# An antibody against a NifU family protein

The surface this antibody Fv covered on the NifU family protein from Ignisphaera was built mainly from beta strands, with a helix and a loop alongside. It offered a hydrophobic patch, exposed backbone for hydrogen bonding, and a rim of charged side chains.

Target sequence: MYRDNKFKLSYNEIKKALSNAEELYNRYRSPEAISKVVKVDGDKITVLFEGHFCKSCGVNDWIEDFKYILSDIGIEAEIIDIIEPSDVDAFWRIGVFKLKNIIYNKR

Starting binder: VH: QVQLQQSGPRLVRPSQTLSLTCAISGDSVTNLDYAWSWIRQSPSRGLEWLGRTYYESKWTDDYAVSVKSRITVNPDTSRNQFTLQLNSVTPEDTALYYCARTPQLGTFTPPSREYWGQGTLVTVSS VL: QSALTQPASVSGSPGQSITISCTGTSSDIGAGFGVSWYQQHPDKAPKVLLYENSKRPSGVSSRFSGSKSGNTASLTISGLQAEDQADYHCSSLSPSLKYVFGGGTKLTVL

Structure prediction before any mutation:
């Protein structure tokens, strides 16, 4: 049961929006980066990013693209943490995003 | 109330396929908030997650690396159940097998809604 | 053998506090998805005791608490009672989105 939603969207609407953002990210960034929303805790989401982007320049830009995709579907977010592996051979990053001002459909 | 009822053989010969069924009541195998998992337990290895299947616009499977080449977890929406197949078993696959409804990734569902079946002890021997 | 290391057994007297450790690596506990703890009485399926390192499901006593530091998680049971005698398991989600368990800890209440 979802009780502490501070946004104008219902639990199901937020869940659908996150799934849509994940799908859109993967459509445009695969195979270099693949995203998966792993945890939703109030207004914070934890997203896993995997792929060869980890060995390229601008790693944080690949993670930030998830914020821009959220914005395109009406969800304002900010990155509050990026978790990096200690194993240099690992091909993952974790982005923690705080959902801010949800822009509900104007119609 | 959600219940998971397990069925399947208790004795399997080496090299054969272990097959178990988990029937679900009080929920649907297509429930978007959950994944459908198999876990086994033995005195030497303790609890061992084997894998899961879940529905999110399509069926997706995740398996433990240790069994990935031999395992399949299949949903059966018409019977509201899911199955475990573990191929080419050896005596090391002897264990107490549990099915479980586990939280789906990317949802608000807390782990306290996790339900486990009663367990099925499977012996692999000649 | 198990991916997460727990002591095989711990013991305590009624009223005391005990702590069970669960040690992994940066590729499981250290990845930060949260550690779960399960309580298992004999001949019963495991039940979730804690999740996300320290959160208690409804109905779980506040005597059970959890913490995590780096690659090690801890379960603390305060005010130990006879019914706490059970097996305790930790688990973690890895970045490969696969679950790993500890080897389990048998708690004996003396």
């Amino acid at each position: 049961m979802y009780r502490d939603n501070k946004f104008k969207l219902s639990y199901n609407e937020i869940k659908k929006a996150l799934s849509n953002a994940e799908e859109l990210y993967n459509r445009y960034r695969s195979p270099e980066a693949i995203s998966k929303v792993v945890k939703v805790d109030g207004d914070k989401i934890t997203v896993l990013f995997e792929g060869h982007f980890c060995k390229s320049c601008g790693v944080n830009d690949w993670i930030e693209d998830f914020k821009y995709i959220l914005s395109d579907i009406g969800i304002e977010a900010e990155i509050i943490d990026i978790i990096e592996p200690s194993d240099v051979d690992a091909f993952w990053r974790i982005g923690v995003f705080k959902l801010k001002n949800i822009i509900y459909n104007k119609r | 109330q959600v219940q998971l009822q397990q069925s399947g053989p208790r004795l399997v010969r080496p090299s054969q396929t272990l097959s178990l069924t988990c029937a679900i009541s009080g929920d649907s195998v297509t429930n978007l908030d959950y994944a459908w998992s198999w876990i086994r337990q033995s005195p030497s290895r303790g609890l061992e997650w084997l894998g899961r299947t879940y529905y999110e616009s399509k069926w997706t499977d995740d398996y433990a690396v240790s069994v990935k080449s031999r395992i399949t977890v299949n949903p059966d929406t018409s019977r509201n159940q899911f199955t475990l197949q573990l191929n080419s078993v050896t005596p090391e696959d002897t264990a107490l097998y549990y099915c479980a409804r586990t939280p789906q990734l990317g949802t608000f569902t807390p782990p306290s809604r996790e339900y486990w079946g009663q367990g099925t002890l499977v012996t692999v021997s000649s | 053998q198990s991916a997460l290391t727990q002591p095989a057994s711990v013991s305590g007297s009624p009223g005391q506090s005990i702590t069970i450790s669960c040690t992994g690596t940066s590729s499981d506990i250290g990845a930060g998805f949260g550690v779960s703890w399960y309580q298992q009485h004999p001949d019963k399926a495991p039940k979730v005791l804690l999740y996300e390192n320290s959160k208690r499901p409804s109905g779980v006593s506040s005597r059970f608490s959890g913490s995590k530091s780096g690659n090690t998680a801890s379960l603390t049971i305060s005010g130990l009672q006879a019914e706490d005698q059970a097996d305790y398991h930790c688990s973690s989600l890895s970045p490969s989105l696969k679950y790993v368990f500890g080897g389990g800890t048998k708690l004996t209440v003396l």

All structures were predicted, and every binding outcome was computed from their interfaces rather than measured. Residues are numbered sequentially along each chain, not by an antibody convention.

## The CDR3 loops and the strand around target Val38

In the first variant, heavy-chain leucine 105 went to asparagine and phenylalanine 108 to isoleucine. The predicted outcome was a large loss of affinity. Leu105 had rested against target Val38, and Phe108 against target Tyr11 and Val40. The variant could not be placed reliably on the target, and neither edit could be blamed alone. The starting design remained the current lead.

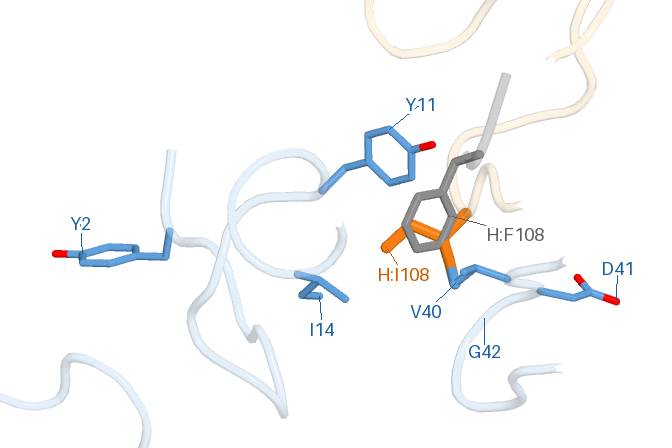
Heavy-chain phenylalanine 108 to isoleucine near target Tyr11 and Val40, with the old side chain gray, the new one orange and target residues blue. These views use one predicted model apiece and draw its polar contacts as dashes; a bond that most other predictions lack is treated as absent in the text.

With heavy-chain proline 111 to threonine, the binder was predicted to hold the target less tightly. Pro111 had made no consistent target contact, and the variant's placement was uncertain, so contacts did not explain the loss.

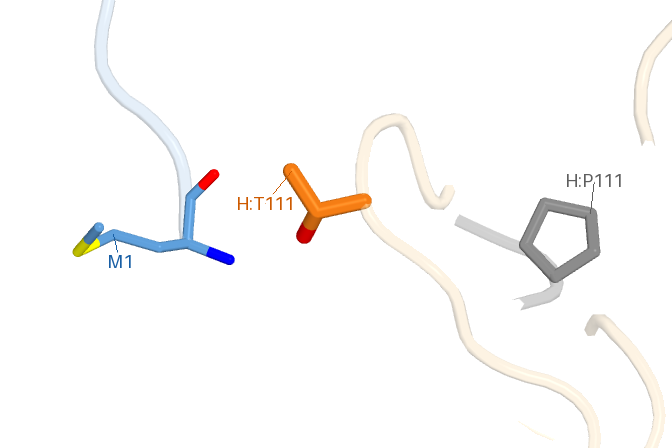
Heavy-chain proline 111 to threonine, overlaid on the earlier design's pose, with target Met1.

Where light-chain leucine 93 was changed to valine, predicted affinity fell sharply. Leu93 had only grazed target Val38, yet the variant gave no dependable binding geometry. Leucine may have supported the neighbouring loops in a way the shorter valine could not.

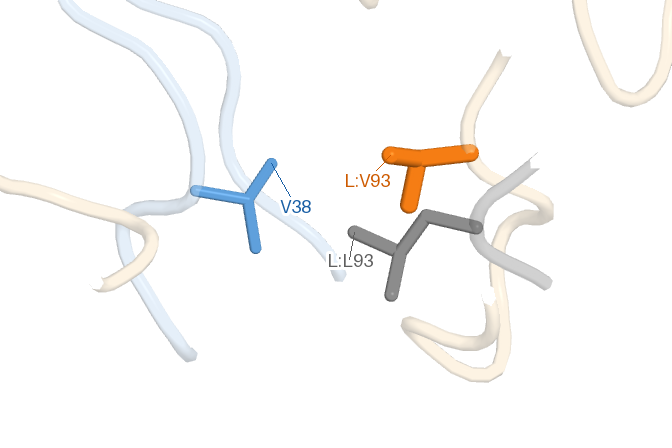
Light-chain leucine 93 to valine beside target Val38.

For heavy-chain glycine 106 to arginine, the prediction was a large loss of affinity. Gly106 had hydrogen-bonded to target Val38, backbone to backbone, while the variant had no trustworthy pose. Such close pairing probably left little room for a long side chain.

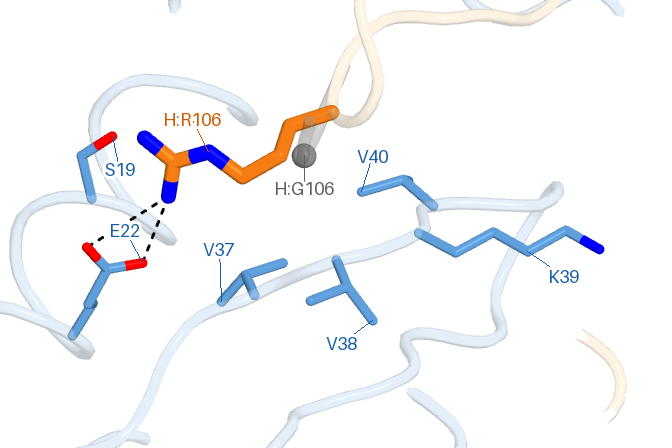
Heavy-chain glycine 106 to arginine near target Glu22, Val37 and Val38.

## The region around target Lys39 and Val40

With light-chain glutamate 52 to arginine, the modelled binder appeared to bind far less tightly. Glu52 had lain against target Lys39, close to the like charge of target Asp41. Arginine might have suited the aspartate but repelled the lysine, although no reliable complex emerged to show this. None of the edits so far was kept.

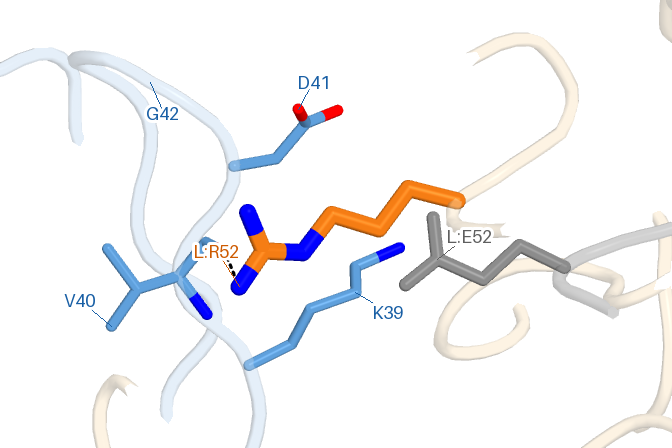
Light-chain glutamate 52 to arginine near target Lys39 and Asp41.

Where heavy-chain phenylalanine 108 was changed to aspartate, predicted affinity climbed steeply. Asp108 retained the packing against target Tyr11 and Val40, adding a backbone hydrogen bond to that tyrosine and a salt bridge to target Arg107. Heavy-chain Thr109 also hydrogen-bonded to that arginine, and heavy-chain Asp33 moved its salt bridge there from target Lys15. Heavy-chain Thr107 paired its backbone with that of target Val40.

A small acidic side chain thus seemed to engage a positive partner while letting the loop lie closer along the strand. This variant became the current lead.

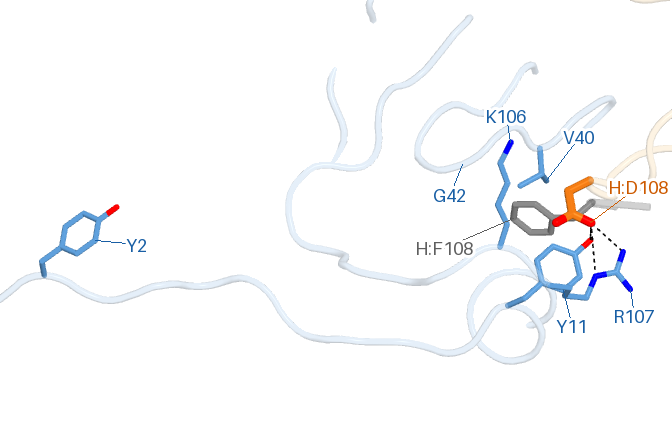
Heavy-chain phenylalanine 108 to aspartate among target Tyr11, Val40 and Arg107.

## Packing at target Lys36 and Trp92

For heavy-chain leucine 105 to isoleucine, the computed outcome was a large loss of affinity. In the current lead, Leu105 leaned on target Lys36, whereas Ile105 met target Val38. The backbone bond from heavy-chain Gly106 to target Val37 disappeared, as did the salt bridge from light-chain Lys55 to target Asp41, although light-chain Ala31 gained contact with target Trp92. Branching nearer the backbone may have displaced the loop.

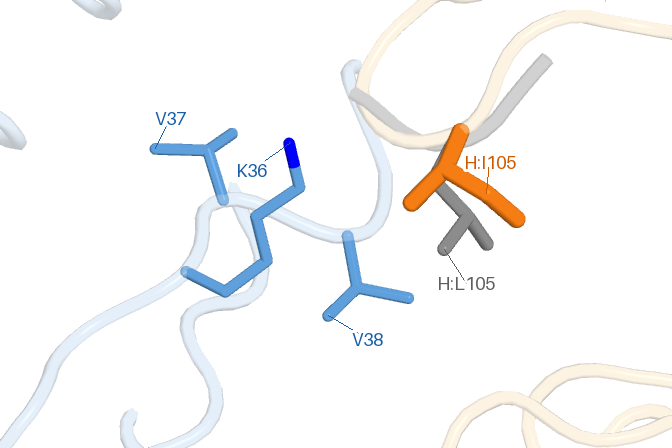
Heavy-chain leucine 105 to isoleucine beside target Lys36, Val37 and Val38.

With heavy-chain leucine 105 to glutamine, the binder was expected to bind much more weakly. No convincing pose was found. A polar amide was presumably a poor substitute for leucine against the hydrocarbon stem of target Lys36. Leucine stayed.

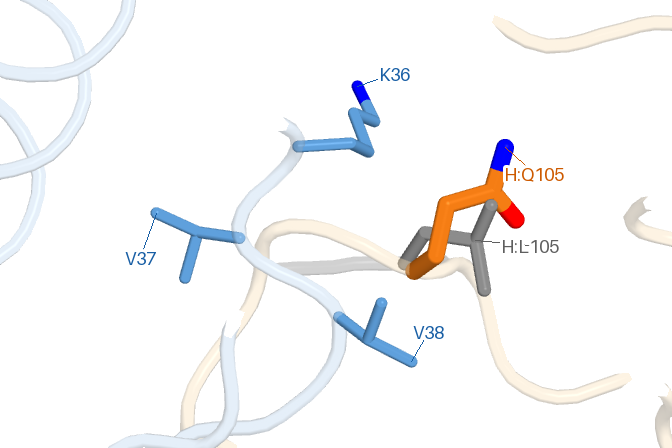
Heavy-chain leucine 105 to glutamine, overlaid on the earlier design's pose, beside target Lys36 and Val38.

Where light-chain proline 95 was changed to valine, modelled affinity rose. Both residues touched target Trp92, so the contact changes lay elsewhere. Light-chain Ala31 reached that tryptophan, light-chain Phe33 met target Leu48, and heavy-chain Asp33 regained target Lys15, while light-chain Lys55 lost its bridge to target Asp41. Removing proline's constraint may have let the light chain settle onto the hydrophobic patch. This variant became the current lead.

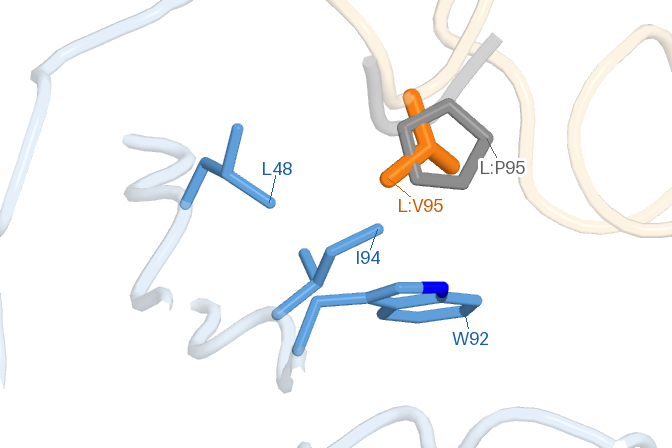
Light-chain proline 95 to valine near target Leu48, Trp92 and Ile94.

## The CDR-H3 backbone along the strand

For heavy-chain aspartate 108 to glycine, the prediction was a loss of affinity. Glycine only brushed target Val40, giving up the contacts with target Tyr11 and Arg107. Neighbouring heavy-chain residues lost backbone bonds to target Val37 and Val40 and packing against target Lys36, although the light-chain Lys55 salt bridge returned. Aspartate therefore seemed to offer more than relief from phenylalanine's bulk.

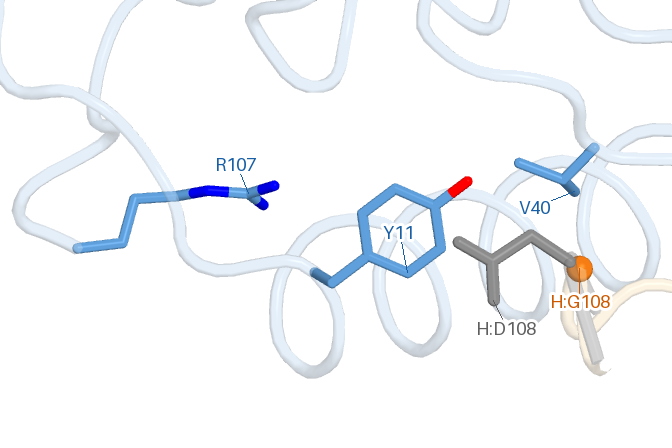
Heavy-chain aspartate 108 to glycine near target Tyr11, Val40 and Arg107.

With heavy-chain glycine 106 to arginine, now made in the current lead, predicted binding was far weaker. The backbone bonds to target Val37 and Val38 vanished, and arginine sat near the like charge of target Lys15. Heavy-chain Leu105 also left target Lys36, and light-chain Phe33 left target Leu48. Both crowding and repulsion were plausible causes.

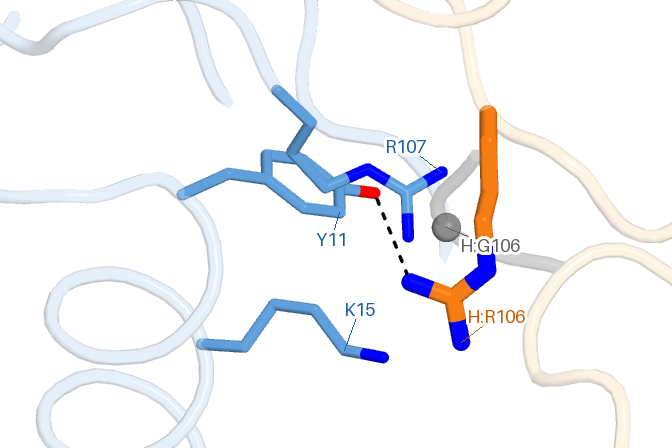
Heavy-chain glycine 106 to arginine, with the old binder overlaid on the new pose, near target Tyr11, Lys15 and Arg107.

Where heavy-chain leucine 105 was changed to tryptophan, computed affinity dropped steeply. The ring reached target Val38 as well as Lys36, and the backbone of heavy-chain Gly106 found target Tyr11. However, the loop lost its backbone pairing with target Val37 and Val40, and heavy-chain Asp108 lost a hydrogen bond to target Tyr11. The extra packing apparently came at the cost of loop alignment.

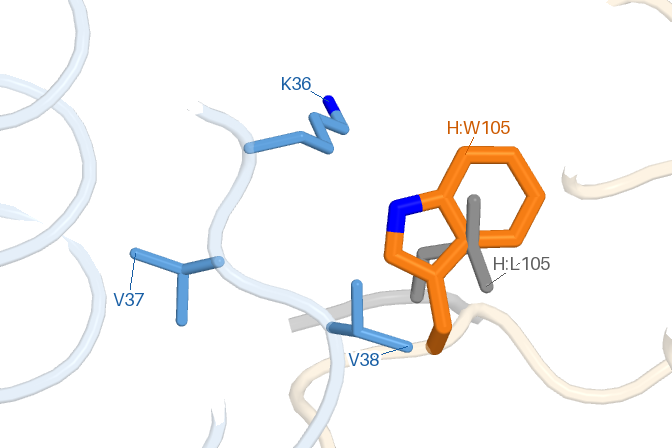
Heavy-chain leucine 105 to tryptophan beside target Lys36, Val37 and Val38.

For heavy-chain glycine 106 to aspartate, the predicted result was a large loss of affinity. Asp106 formed a salt bridge with target Lys15 and kept the backbone bond to target Val38. Yet the loop lost its pairing with target Val37 and Val40, its packing against target Lys36 and a hydrogen bond to target Tyr11. Since both charges fared badly here, size was the likelier problem. The current lead stood unchanged.

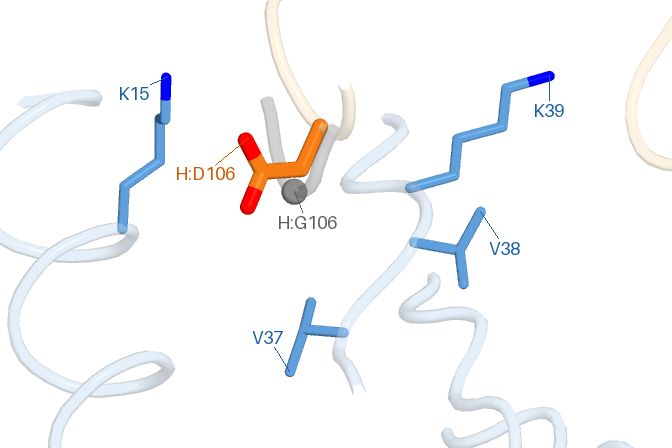
Heavy-chain glycine 106 to aspartate near target Lys15, Val37 and Val38.

## The loop at target Ser86 and the central strand

With heavy-chain proline 111 to threonine and light-chain serine 26 to asparagine together, the modelled binder appeared to bind more tightly. Ser26 had hydrogen-bonded to target Ser86, and Asn26 both bonded to that residue's backbone and packed against it. Thr111, like proline, made no lasting target contact. The contacts hinted at a role for asparagine, as did threonine's earlier showing alone, but neither edit was isolated in this background. Both were carried into the current lead.

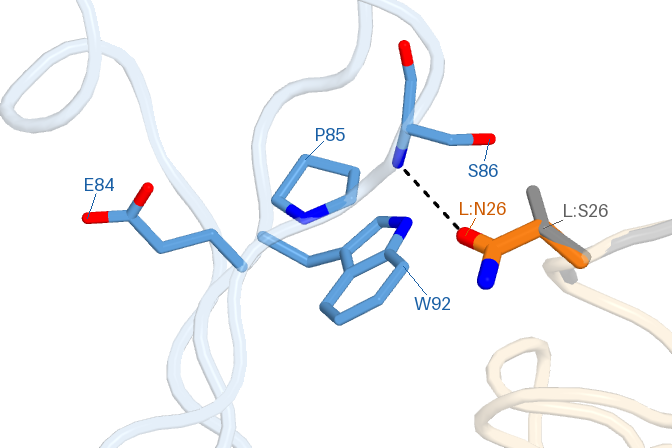
Light-chain serine 26 to asparagine near target Pro85, Ser86 and Trp92.

Where heavy-chain glycine 106 was changed to alanine, predicted affinity was roughly preserved. Alanine kept the backbone bond to target Val38 and exchanged the one to target Val37 for packing, while heavy-chain Asp108 lost touch with target Val40. A methyl group seemed tolerable but brought no clear benefit, and glycine stayed.

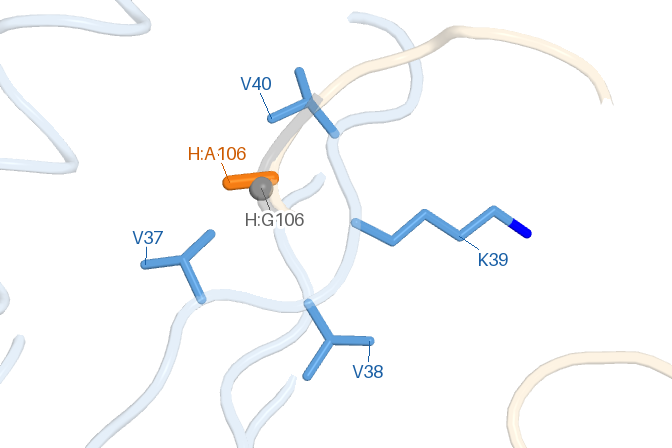
Heavy-chain glycine 106 to alanine beside target Val37, Val38 and Val40.

For heavy-chain glycine 106 to aspartate, repeated in the current lead, the computed outcome was a large loss of affinity. Aspartate hydrogen-bonded to target Tyr11 and lay against target Lys15, but the pairing with target Val37 and Val38 was gone. Heavy-chain Asp33 lost its bridges to target Lys15 and Arg107. Separation of heavy-chain Glu56 from the like-charged target Glu22 evidently did not compensate, and the edit was not kept.

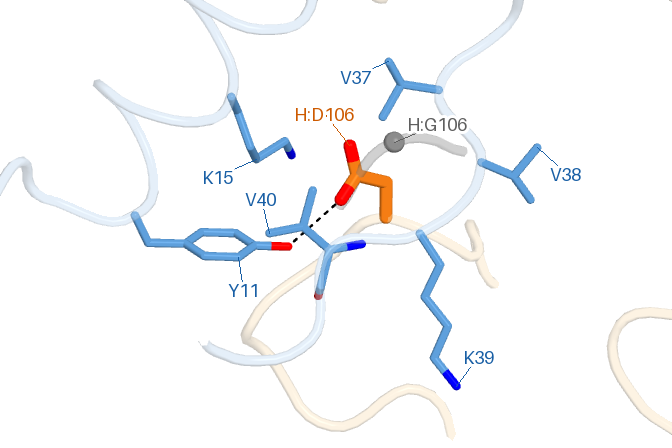
Heavy-chain glycine 106 to aspartate near target Tyr11, Lys15, Val37 and Val38.

## The interface as a whole

The best design combined heavy-chain Asp108 and Thr111 with light-chain Asn26 and Val95. Its interface was modelled with confidence, and its predicted binding ranked far above that of the start.

Final binder: VH: QVQLQQSGPRLVRPSQTLSLTCAISGDSVTNLDYAWSWIRQSPSRGLEWLGRTYYESKWTDDYAVSVKSRITVNPDTSRNQFTLQLNSVTPEDTALYYCARTPQLGTDTPTSREYWGQGTLVTVSS VL: QSALTQPASVSGSPGQSITISCTGTNSDIGAGFGVSWYQQHPDKAPKVLLYENSKRPSGVSSRFSGSKSGNTASLTISGLQAEDQADYHCSSLSVSLKYVFGGGTKLTVL

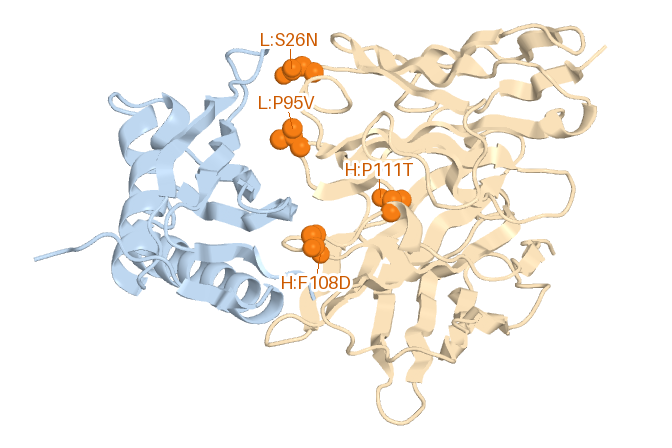
The final complex, with the target pale blue, the binder pale orange and side chains that differ from the start as orange spheres.

The predictions favored a CDR-H3 loop whose backbone paired with target Val37, Val38 and Val40 through heavy-chain positions 106 and 107. In that loop, they preferred leucine at 105 against target Lys36, glycine or alanine at 106, and aspartate at 108, which in the final design reached target Tyr11, Tyr104 and Arg107. Acidic residues met the basic rim: heavy-chain Asp33 at target Lys15 and Arg107, heavy-chain Glu56 at target Lys36, and light-chain Glu52 at target Lys39.

On the light chain, the favored design covered the patch around target Val38 and Leu48 with hydrophobic Phe33 and Leu97, set Val95 against target Trp92, and offered polar Asn26 to target Ser86.

The predictions argued against larger, charged residues at heavy-chain 106, against polar, beta-branched or bulky replacements at heavy-chain 105, and against shortening light-chain Leu93 or reversing the charge of light-chain Glu52. New side-chain contacts generally did not repay the loss of backbone pairing along the target strand.